# A minibinder for an Intestinibacter tail assembly chaperone

The target was this tail assembly chaperone sequence, possibly one domain of the protein: MTGKTLNINGKEYTLKFTINTMCAMEGAGIDVMNLDAIYFNMPIIRKFFYYALKSTNVKMTENKAGELMDQYIGEGHDISDILDVIMETLAESLGSKENIETDEDADEGK

The starting minibinder was: MSEVVESVTIEEIERRLGRLFAEYFRARAEYTETGSEEAKEVAKRLKRELKSLLRVQFKMEAS

A model of the two together, with the target as the first chain:
Amino acid sequence: MTGKTLNINGKEYTLKFTINTMCAMEGAGIDVMNLDAIYFNMPIIRKFFYYALKSTNVKMTENKAGELMDQYIGEGHDISDILDVIMETLAESLGSKENIETDEDADEGK
Amino acid sequence: MSEVVESVTIEEIERRLGRLFAEYFRARAEYTETGSEEAKEVAKRLKRELKSLLRVQFKMEAS
């Protein structure tokens, strides 16, 4: 039940998907049990990030989640780092015991 | 200009991301359920592809 943490603008945020959060995602049209049907665009990525944050911060909004994404990228990360933490957070919430790390993190040049 | 095999649309990228995302979680579930190292390696490959493809999408939308 640990969730994943990010440090954004000097504050620590914990990401987690709970059953209540996944039900809320389904009510908003995001079926985490049928991901094949999702157009995976920037609004959807923001929604995943938002729901992960909302699980530990009930006052979170989609606009605030987007602002946090902008701040994280502005601190030298890229959008794929946000997706990475979303994927690992969701996998942990679905019962996975360990992260899947790739050796690709340093292999971006070519 | 030929019909667009190389010209990847944002919509195609969005669909491929969705399929890769779903396949990643199926591979993760198999790894969790069975302990298969092959499923773990599939999940690693899929995550790498997802991150690379998302960077492409992000550059296209940011330009």
């Amino acid at each position: 039940m640990t969730g994943k943490t990010l440090n954004i603008n000097g504050k620590e945020y914990t990401l987690k998907f709970t059953i209540n959060t996944m039900c809320a995602m389904e009510g908003a049209g995001i079926d985490v049990m049928n991901l094949d049907a999702i157009y995976f665009n920037m609004p959807i990525i923001r929604k995943f990030f938002y729901y992960a944050l909302k699980s530990t911060n009930v006052k979170m909004t989609e606009n605030k989640a987007g602002e946090l994404m902008d701040q994280y990228i502005g601190e030298g990360h890229d959008i794929s780092d946000i997706l990475d933490v979303i994927m690992e957070t969701l996998a942990e919430s679905l019962g996975s015991k360990e992260n899947i790390e790739t050796d690709e993190d340093a292999d971006e040049g070519k | 200009m030929s019909e667009v095999v190389e010209s990847v649309t944002i919509e195609e990228i969005e669909r491929r991301l969705g399929r890769l995302f779903a396949e990643y979680f199926r591979a993760r579930a198999e790894y969790t359920e069975t302990g298969s190292e092959e499923a773990k390696e599939v999940a690693k490959r899929l995550k790498r592809e997802l991150k690379s493809l998302l960077r492409v999408q992000f550059k296209m939308e940011a330009s």

The site centred on a hydrophobic patch formed by target Leu35, Phe40, Leu83, Met87 and Leu90. Around it lay the target's Tyr39–Asn41 loop, its acidic Asp84 and Glu88, and a loop carrying Ser96, Glu98 and Ile100. The binder's first helix laid Phe21 and Phe25 on the patch, while its second offered basic side chains to the acids and reached target Met42 and Ile79.

All structures and outcomes here were computed, by comparing predicted interfaces, and none was measured. Each design was made from, and judged against, the best so far, called the working design.

## The first helix and the flanking loops

Design 1 combined Glu14Met and Arg28Pro, which appeared to impair predicted binding severely. Binder Glu14 had lain along target Tyr39–Asn41, and Arg28 had bonded to target Glu88, Ser96 and Glu98. The variant could not be placed reliably, so its contacts are unknown. Proline lacks a backbone amide hydrogen and may have disrupted the first helix, though neither substitution was tested alone.

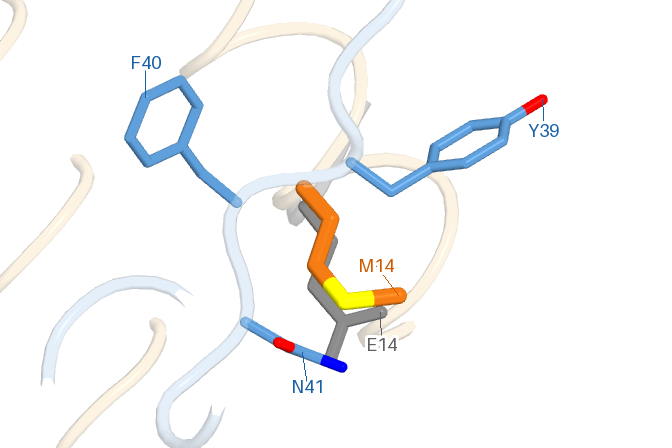
Glu14Met beside target Tyr39, Phe40 and Asn41, with the old side chain gray, the new one orange and target residues blue. These views use one predicted model apiece and draw its polar contacts as dashes; the text follows the consensus of the predictions, so the two can differ.

For design 2, Phe25Glu, binding was expected to be weaker than the working design's. The ring had covered target Leu35, Met87, Leu90 and Ala91, whereas glutamate reached only Leu35. Binder Tyr24 and Arg28 also lost their bonds to target Glu88. A charged group was probably a poor partner for this nonpolar surface.

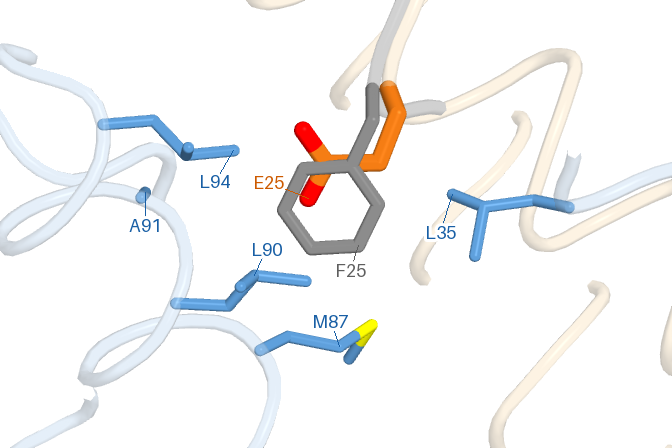
Phe25Glu among target Leu35, Met87, Leu90 and Ala91.

In design 3, Arg28Asn was predicted to be neutral for binding. The shorter side chain kept the hydrogen bond to target Ser96 but gave up the Glu88 salt bridge and the contacts with Glu98 and Ile100. Arginine's network apparently added little overall, perhaps because water competes for such polar groups.

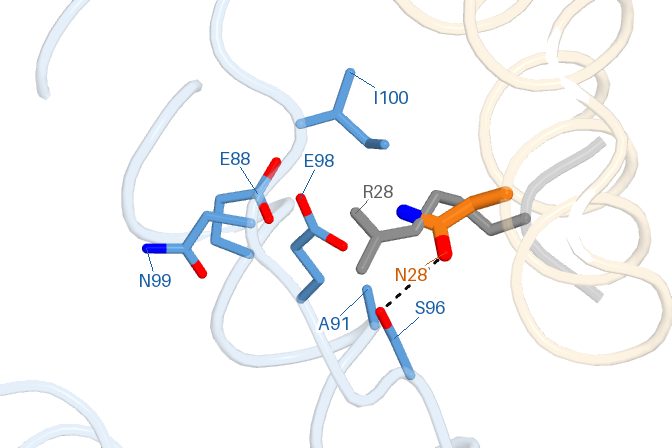
Arg28Asn near target Glu88, Ser96, Glu98 and Ile100.

Design 4, Glu14Ser, was modelled as associating more readily with the target and became the working design. Serine kept the backbone-to-backbone hydrogen bond with target Phe40 and added another to that residue's backbone, although binder Arg15 lost its hydrogen bond to target Tyr39. A small hydroxyl plausibly suited this close approach to the loop better than a long acid.

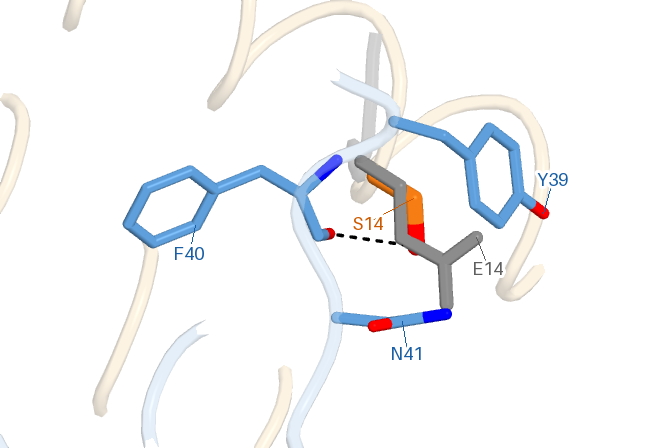
Glu14Ser beside target Tyr39, Phe40 and Asn41.

## The central patch and the Ile100 loop

Design 5, Phe21Asn, was predicted to lower affinity sharply. Asparagine still met target Leu35, Phe40 and Met87, but no longer Phe48, Leu83 or Leu90. The likely cost was placing a polar amide among hydrophobic side chains, which cannot replace the hydrogen bonds it makes in water.

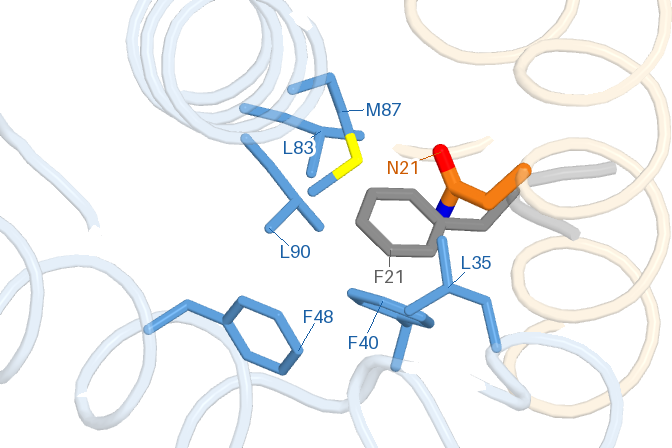
Phe21Asn among target Leu35, Phe40, Phe48, Leu83, Met87 and Leu90.

In design 6, Lys44Arg appeared to leave predicted binding about the same. This second-helix side chain moved from target Ile100 to Thr102. It kept its positive charge and traded one loop contact for another, seemingly an even exchange.

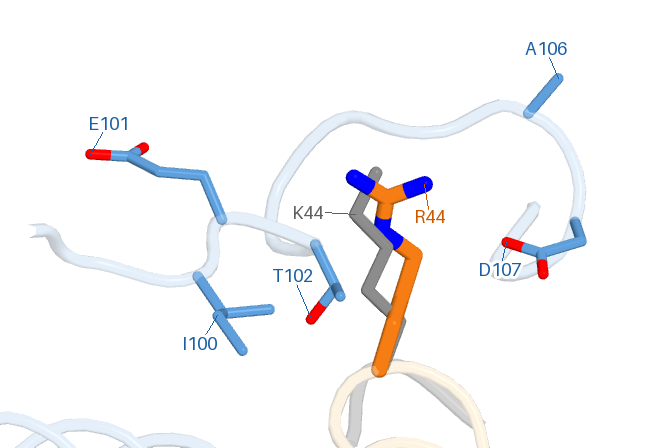
Lys44Arg near target Ile100, Glu101 and Thr102.

For design 7, Arg15Ile with Arg28Ile, the expectation was weaker binding. Ile15 still touched target Tyr39, but Ile28 retained only target Ile100 and made none of arginine's polar bonds. Unlike the tolerated asparagine, isoleucine could not hydrogen-bond to target Ser96. That may have mattered, as may the removal of two positive charges facing an acidic target.

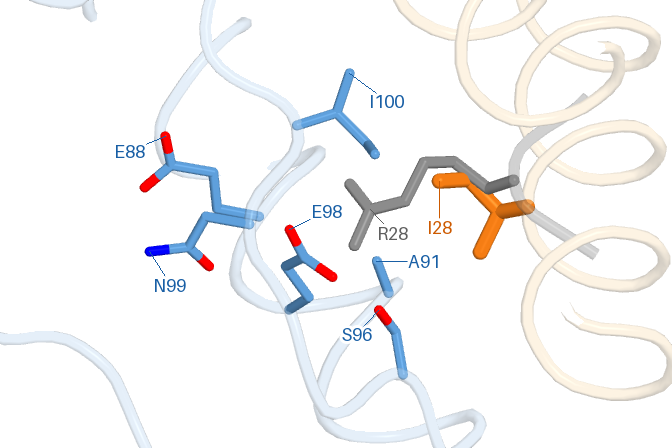
Arg28Ile near target Glu88, Ser96, Glu98 and Ile100.

In design 8, Glu11Leu, Arg28Asn and Tyr31Arg were together predicted to hurt binding badly. Leu11 stayed against target Tyr39, and Asn28 bonded to target Ser96. Arg31 hydrogen-bonded to the backbone of target Glu98 but did not rest against that residue as tyrosine had, and binder Ser14 lost its extra hydrogen bond. Since Arg28Asn had been neutral earlier, suspicion fell on the other two substitutions or the combination.

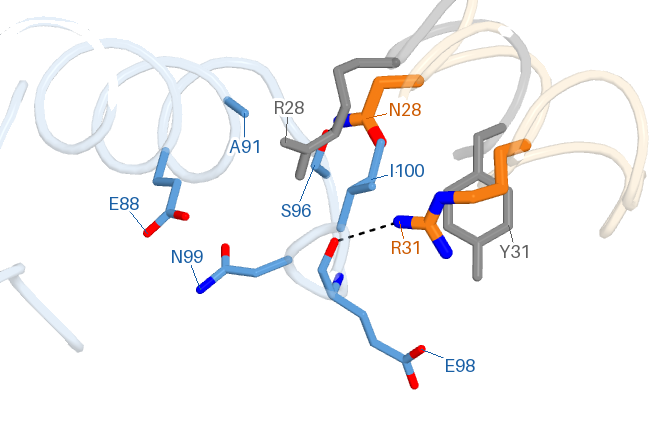
Arg28Asn and Tyr31Arg near target Glu88, Ser96, Glu98 and Ile100.

## The second helix and the target's Ile79–Glu88 face

Design 9, Phe25Tyr with Lys51Asn, was modelled as associating far less readily. Phe25 had sat on the hydrophobic patch, and Lys51 had formed salt bridges with target Asp81 and Asp84. No dependable bound structure emerged for the variant. Burying a hydroxyl and removing a complementary charge were both plausible costs, but they could not be separated.

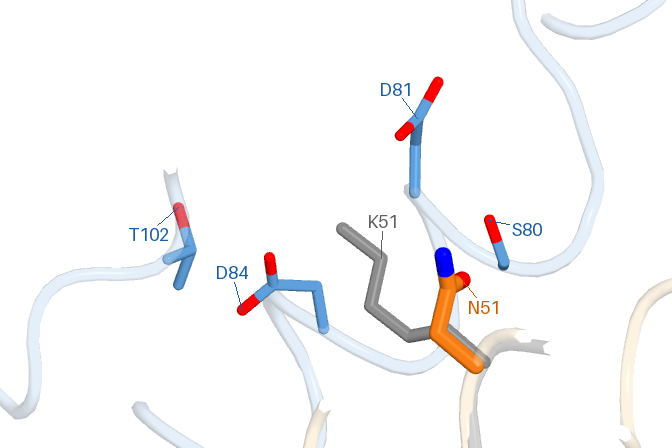
Lys51Asn near target Ser80, Asp81 and Asp84, with the variant laid onto the working design's pose.

Design 10, with Leu50Ile, Leu54Ala and Phe58Tyr, was predicted to preserve affinity. Ile50 settled against target Met87, Ala54 kept target Leu83 but lost Ile45 and Ile79, and Tyr58 kept target Ile73 and Ile79 but lost Met42. Either this stretch tolerated looser packing or gains offset losses. The working design stayed unchanged.

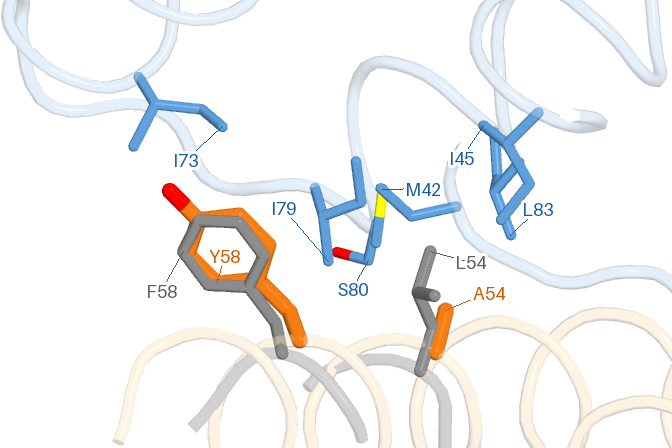
Phe58Tyr and Leu54Ala near target Met42, Ile45, Ile73, Ile79 and Leu83.

In design 11, Glu11His, Lys47Arg and Leu50Lys appeared to impair predicted binding greatly. His11 gained a hydrogen bond to target Tyr39. Arg47 kept the salt bridges to target Asp84 and Glu88 but lost lysine's close packing. Lys50 bonded to target Ser80 and Asp84 while lying against Leu83 and Met87. The new polar bonds may not have repaid the cost of bringing a charge onto the hydrophobic patch, although no substitution was isolated.

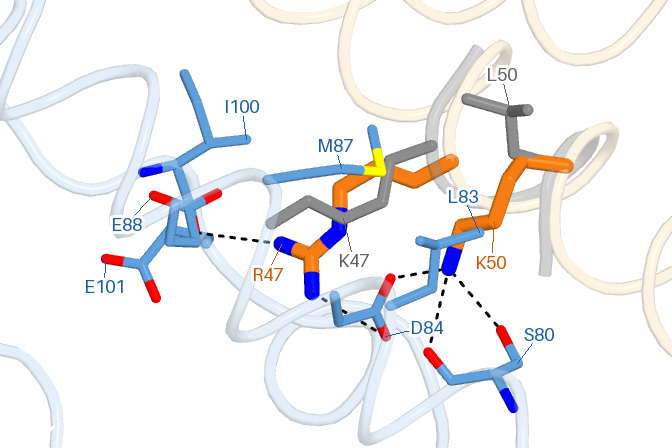
Lys47Arg and Leu50Lys near target Ser80, Leu83, Asp84, Met87 and Glu88.

For design 12, Leu50Tyr, much weaker binding was expected. Leucine had only grazed target Leu83 and Met87. Tyrosine pressed against Met87, while binder Tyr24 lost its own contact there and binder Tyr31 lost target Ile100. The bulky ring probably crowded its neighbours, so a light contact need not mean spare room.

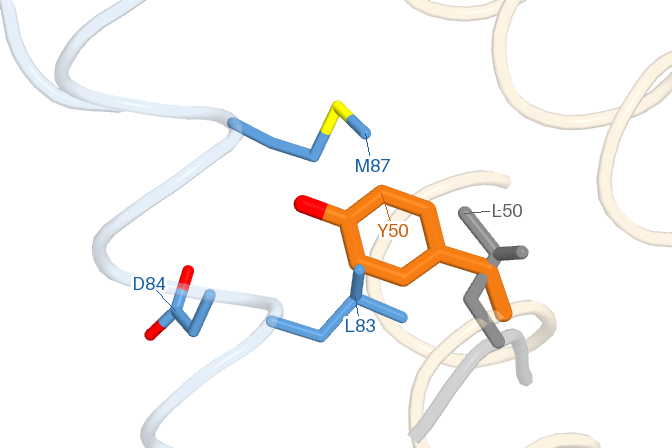
Leu50Tyr beside target Leu83, Asp84 and Met87.

## The rim of the site

In design 13, Ala22Gly, Phe58Tyr and Glu61Leu were together predicted to help binding, and all three entered the working design. Gly22 largely withdrew from target Leu35 and Asp36, and Tyr58 touched target Met42 and Ile79 but not Ile73. Leu61 lay against target Met42, which glutamate had scarcely reached. That nonpolar pairing was a plausible source of the gain, but the credit belonged to the set.

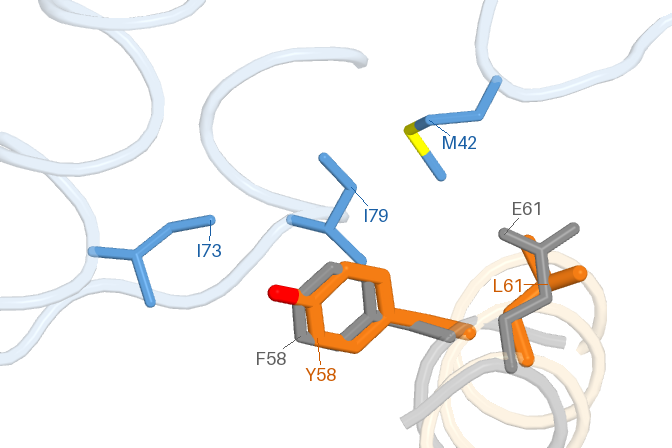
Phe58Tyr and Glu61Leu near target Met42, Ile73 and Ile79.

Design 14 retried Lys44Arg and was modelled as associating about as readily as the new working design. Arginine kept target Ile100, added Glu101 and Thr102, and hydrogen-bonded to the Glu101 backbone. Binder Arg48 gained a salt bridge to target Asp103, while binder Leu61 left target Met42. These shifts may have cancelled, and the design was set aside.

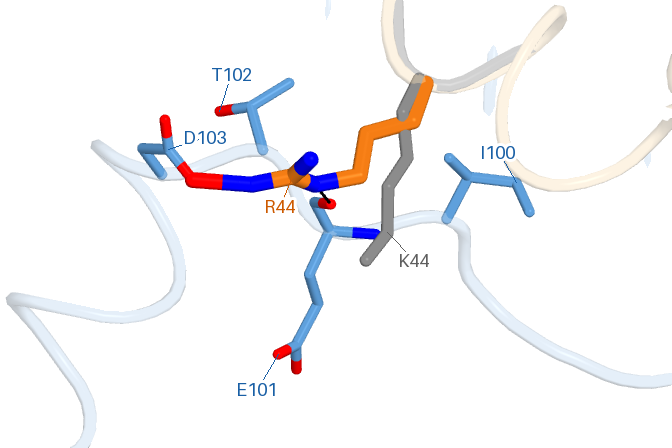
Lys44Arg beside target Ile100, Glu101, Thr102 and Asp103.

Design 15, Glu11Asn, was computed to preserve affinity and was not adopted. Asparagine stayed against target Tyr39 and added a hydrogen bond to it. At the edge of the site, such a bond was probably worth little more than one to water.

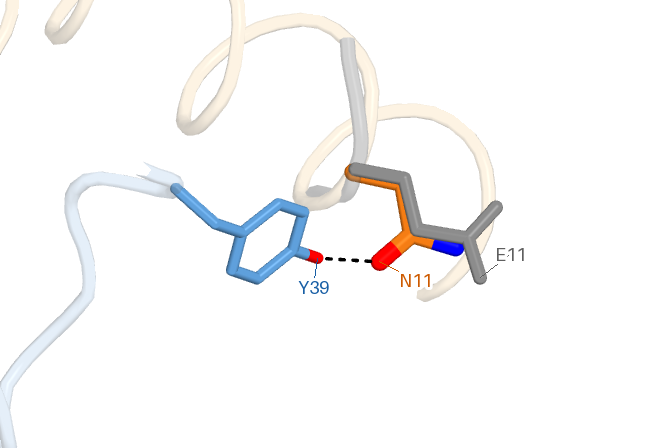
Glu11Asn beside target Tyr39.

## The first helix over target Met87

In design 16, Tyr24Phe and Arg28Tyr appeared to weaken predicted binding markedly. Phe24 kept target Met87 and gained Ile100 but lacked the hydroxyl that had bonded to Glu88. Tyr28 retained hydrogen bonds to target Ser96 and Glu98 but lost the Glu88 salt bridge. That bridge had been dispensable in design 3, so losing both links to Glu88, or fitting a ring at binder position 28, may have been the problem.

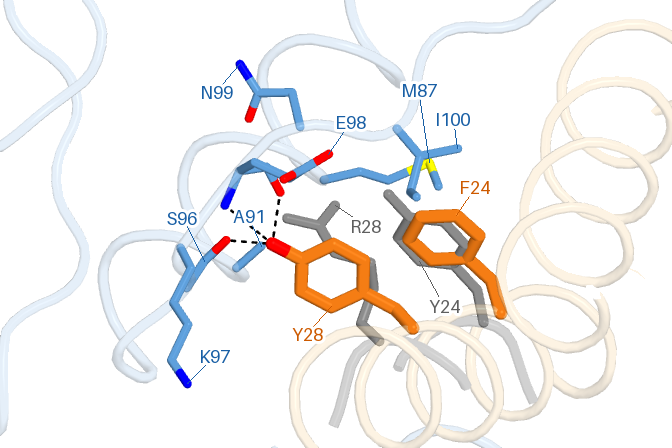
Arg28Tyr and Tyr24Phe near target Met87, Ala91, Ser96, Glu98 and Ile100.

For design 17, Phe21Met with Lys44Arg, binding was expected to be stronger, and both substitutions were carried forward. Met21 touched target Leu35, Phe40 and Met87, giving up Phe48 and Leu90. Arg44 left target Ile100 for Thr102 and the Glu101 backbone. Because Lys44Arg alone had been neutral in the same background, methionine probably supplied the gain, alone or with arginine. Its three partners matched those of Asn21 in design 5, suggesting that nonpolar character mattered more than reach. The contacts did not explain its advantage over phenylalanine.

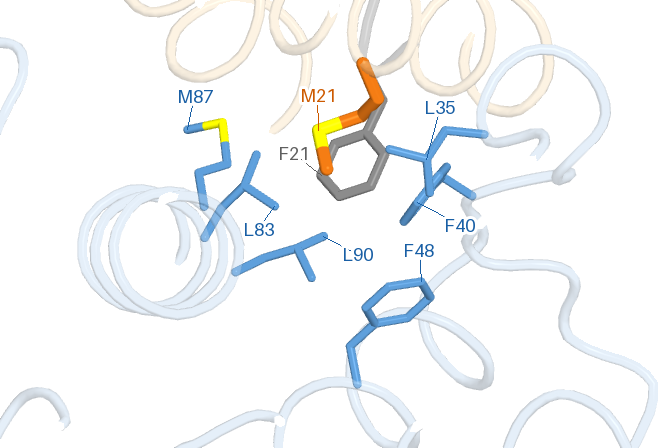
Phe21Met among target Leu35, Phe40, Phe48, Leu83, Met87 and Leu90.

In design 18, Arg15His and Phe25Trp were predicted to hurt binding severely. His15 still met target Tyr39, and Trp25 touched the same target residues as phenylalanine. Only the hydrogen bond from binder Tyr24 to target Glu88 disappeared. The larger ring may have strained the fit, but the contacts hardly explained so large a drop.

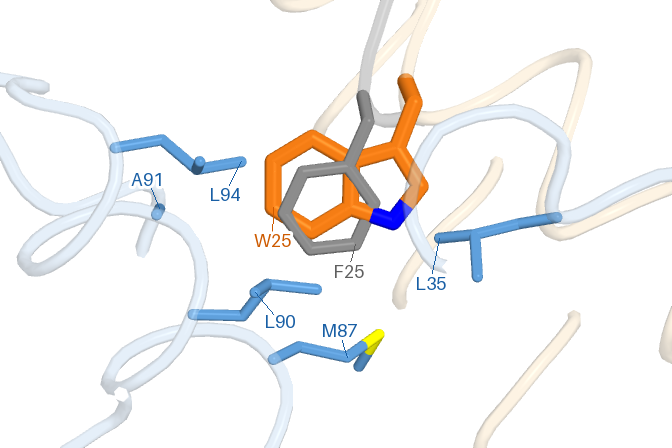
Phe25Trp among target Leu35, Met87, Leu90 and Ala91.

## The whole interface

Design 17 was the best overall, with predicted binding far better than the starting design's. It carried Glu14Ser, Phe21Met, Ala22Gly, Lys44Arg, Phe58Tyr and Glu61Leu, and its interface was modelled with confidence.

Its sequence was: MSEVVESVTIEEISRRLGRLMGEYFRARAEYTETGSEEAKEVARRLKRELKSLLRVQYKMLAS

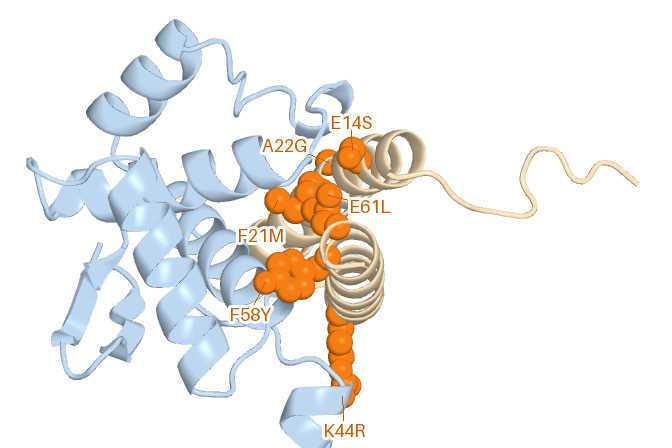
The final complex, with the target pale blue, the binder pale orange and side chains that differ from the start as orange spheres.

The predictions favored a nonpolar centre on the binder, with methionine at position 21, phenylalanine at 25 and a leucine-sized side chain at 50. Around it they favored a small hydrogen-bonding serine at 14 for the target's Phe40 backbone and, as a set, Gly22, Tyr58 and Leu61. The best designs also kept binder Tyr24, Lys47 and Lys51 facing the target's acids and Tyr31 against its Ile100 loop, though these were only varied in combinations. Binder positions 11 and 28 tolerated asparagine, and 44 accepted either lysine or arginine.

The predictions disfavored polar or charged groups on the hydrophobic patch and an aromatic ring at binder position 50. Less certainly, they disfavored larger rings at 25 and proline, isoleucine or tyrosine at 28. Extra polar bonds at the rim did not reliably improve predicted binding, which depended more on side chains of suitable size and chemistry at the centre.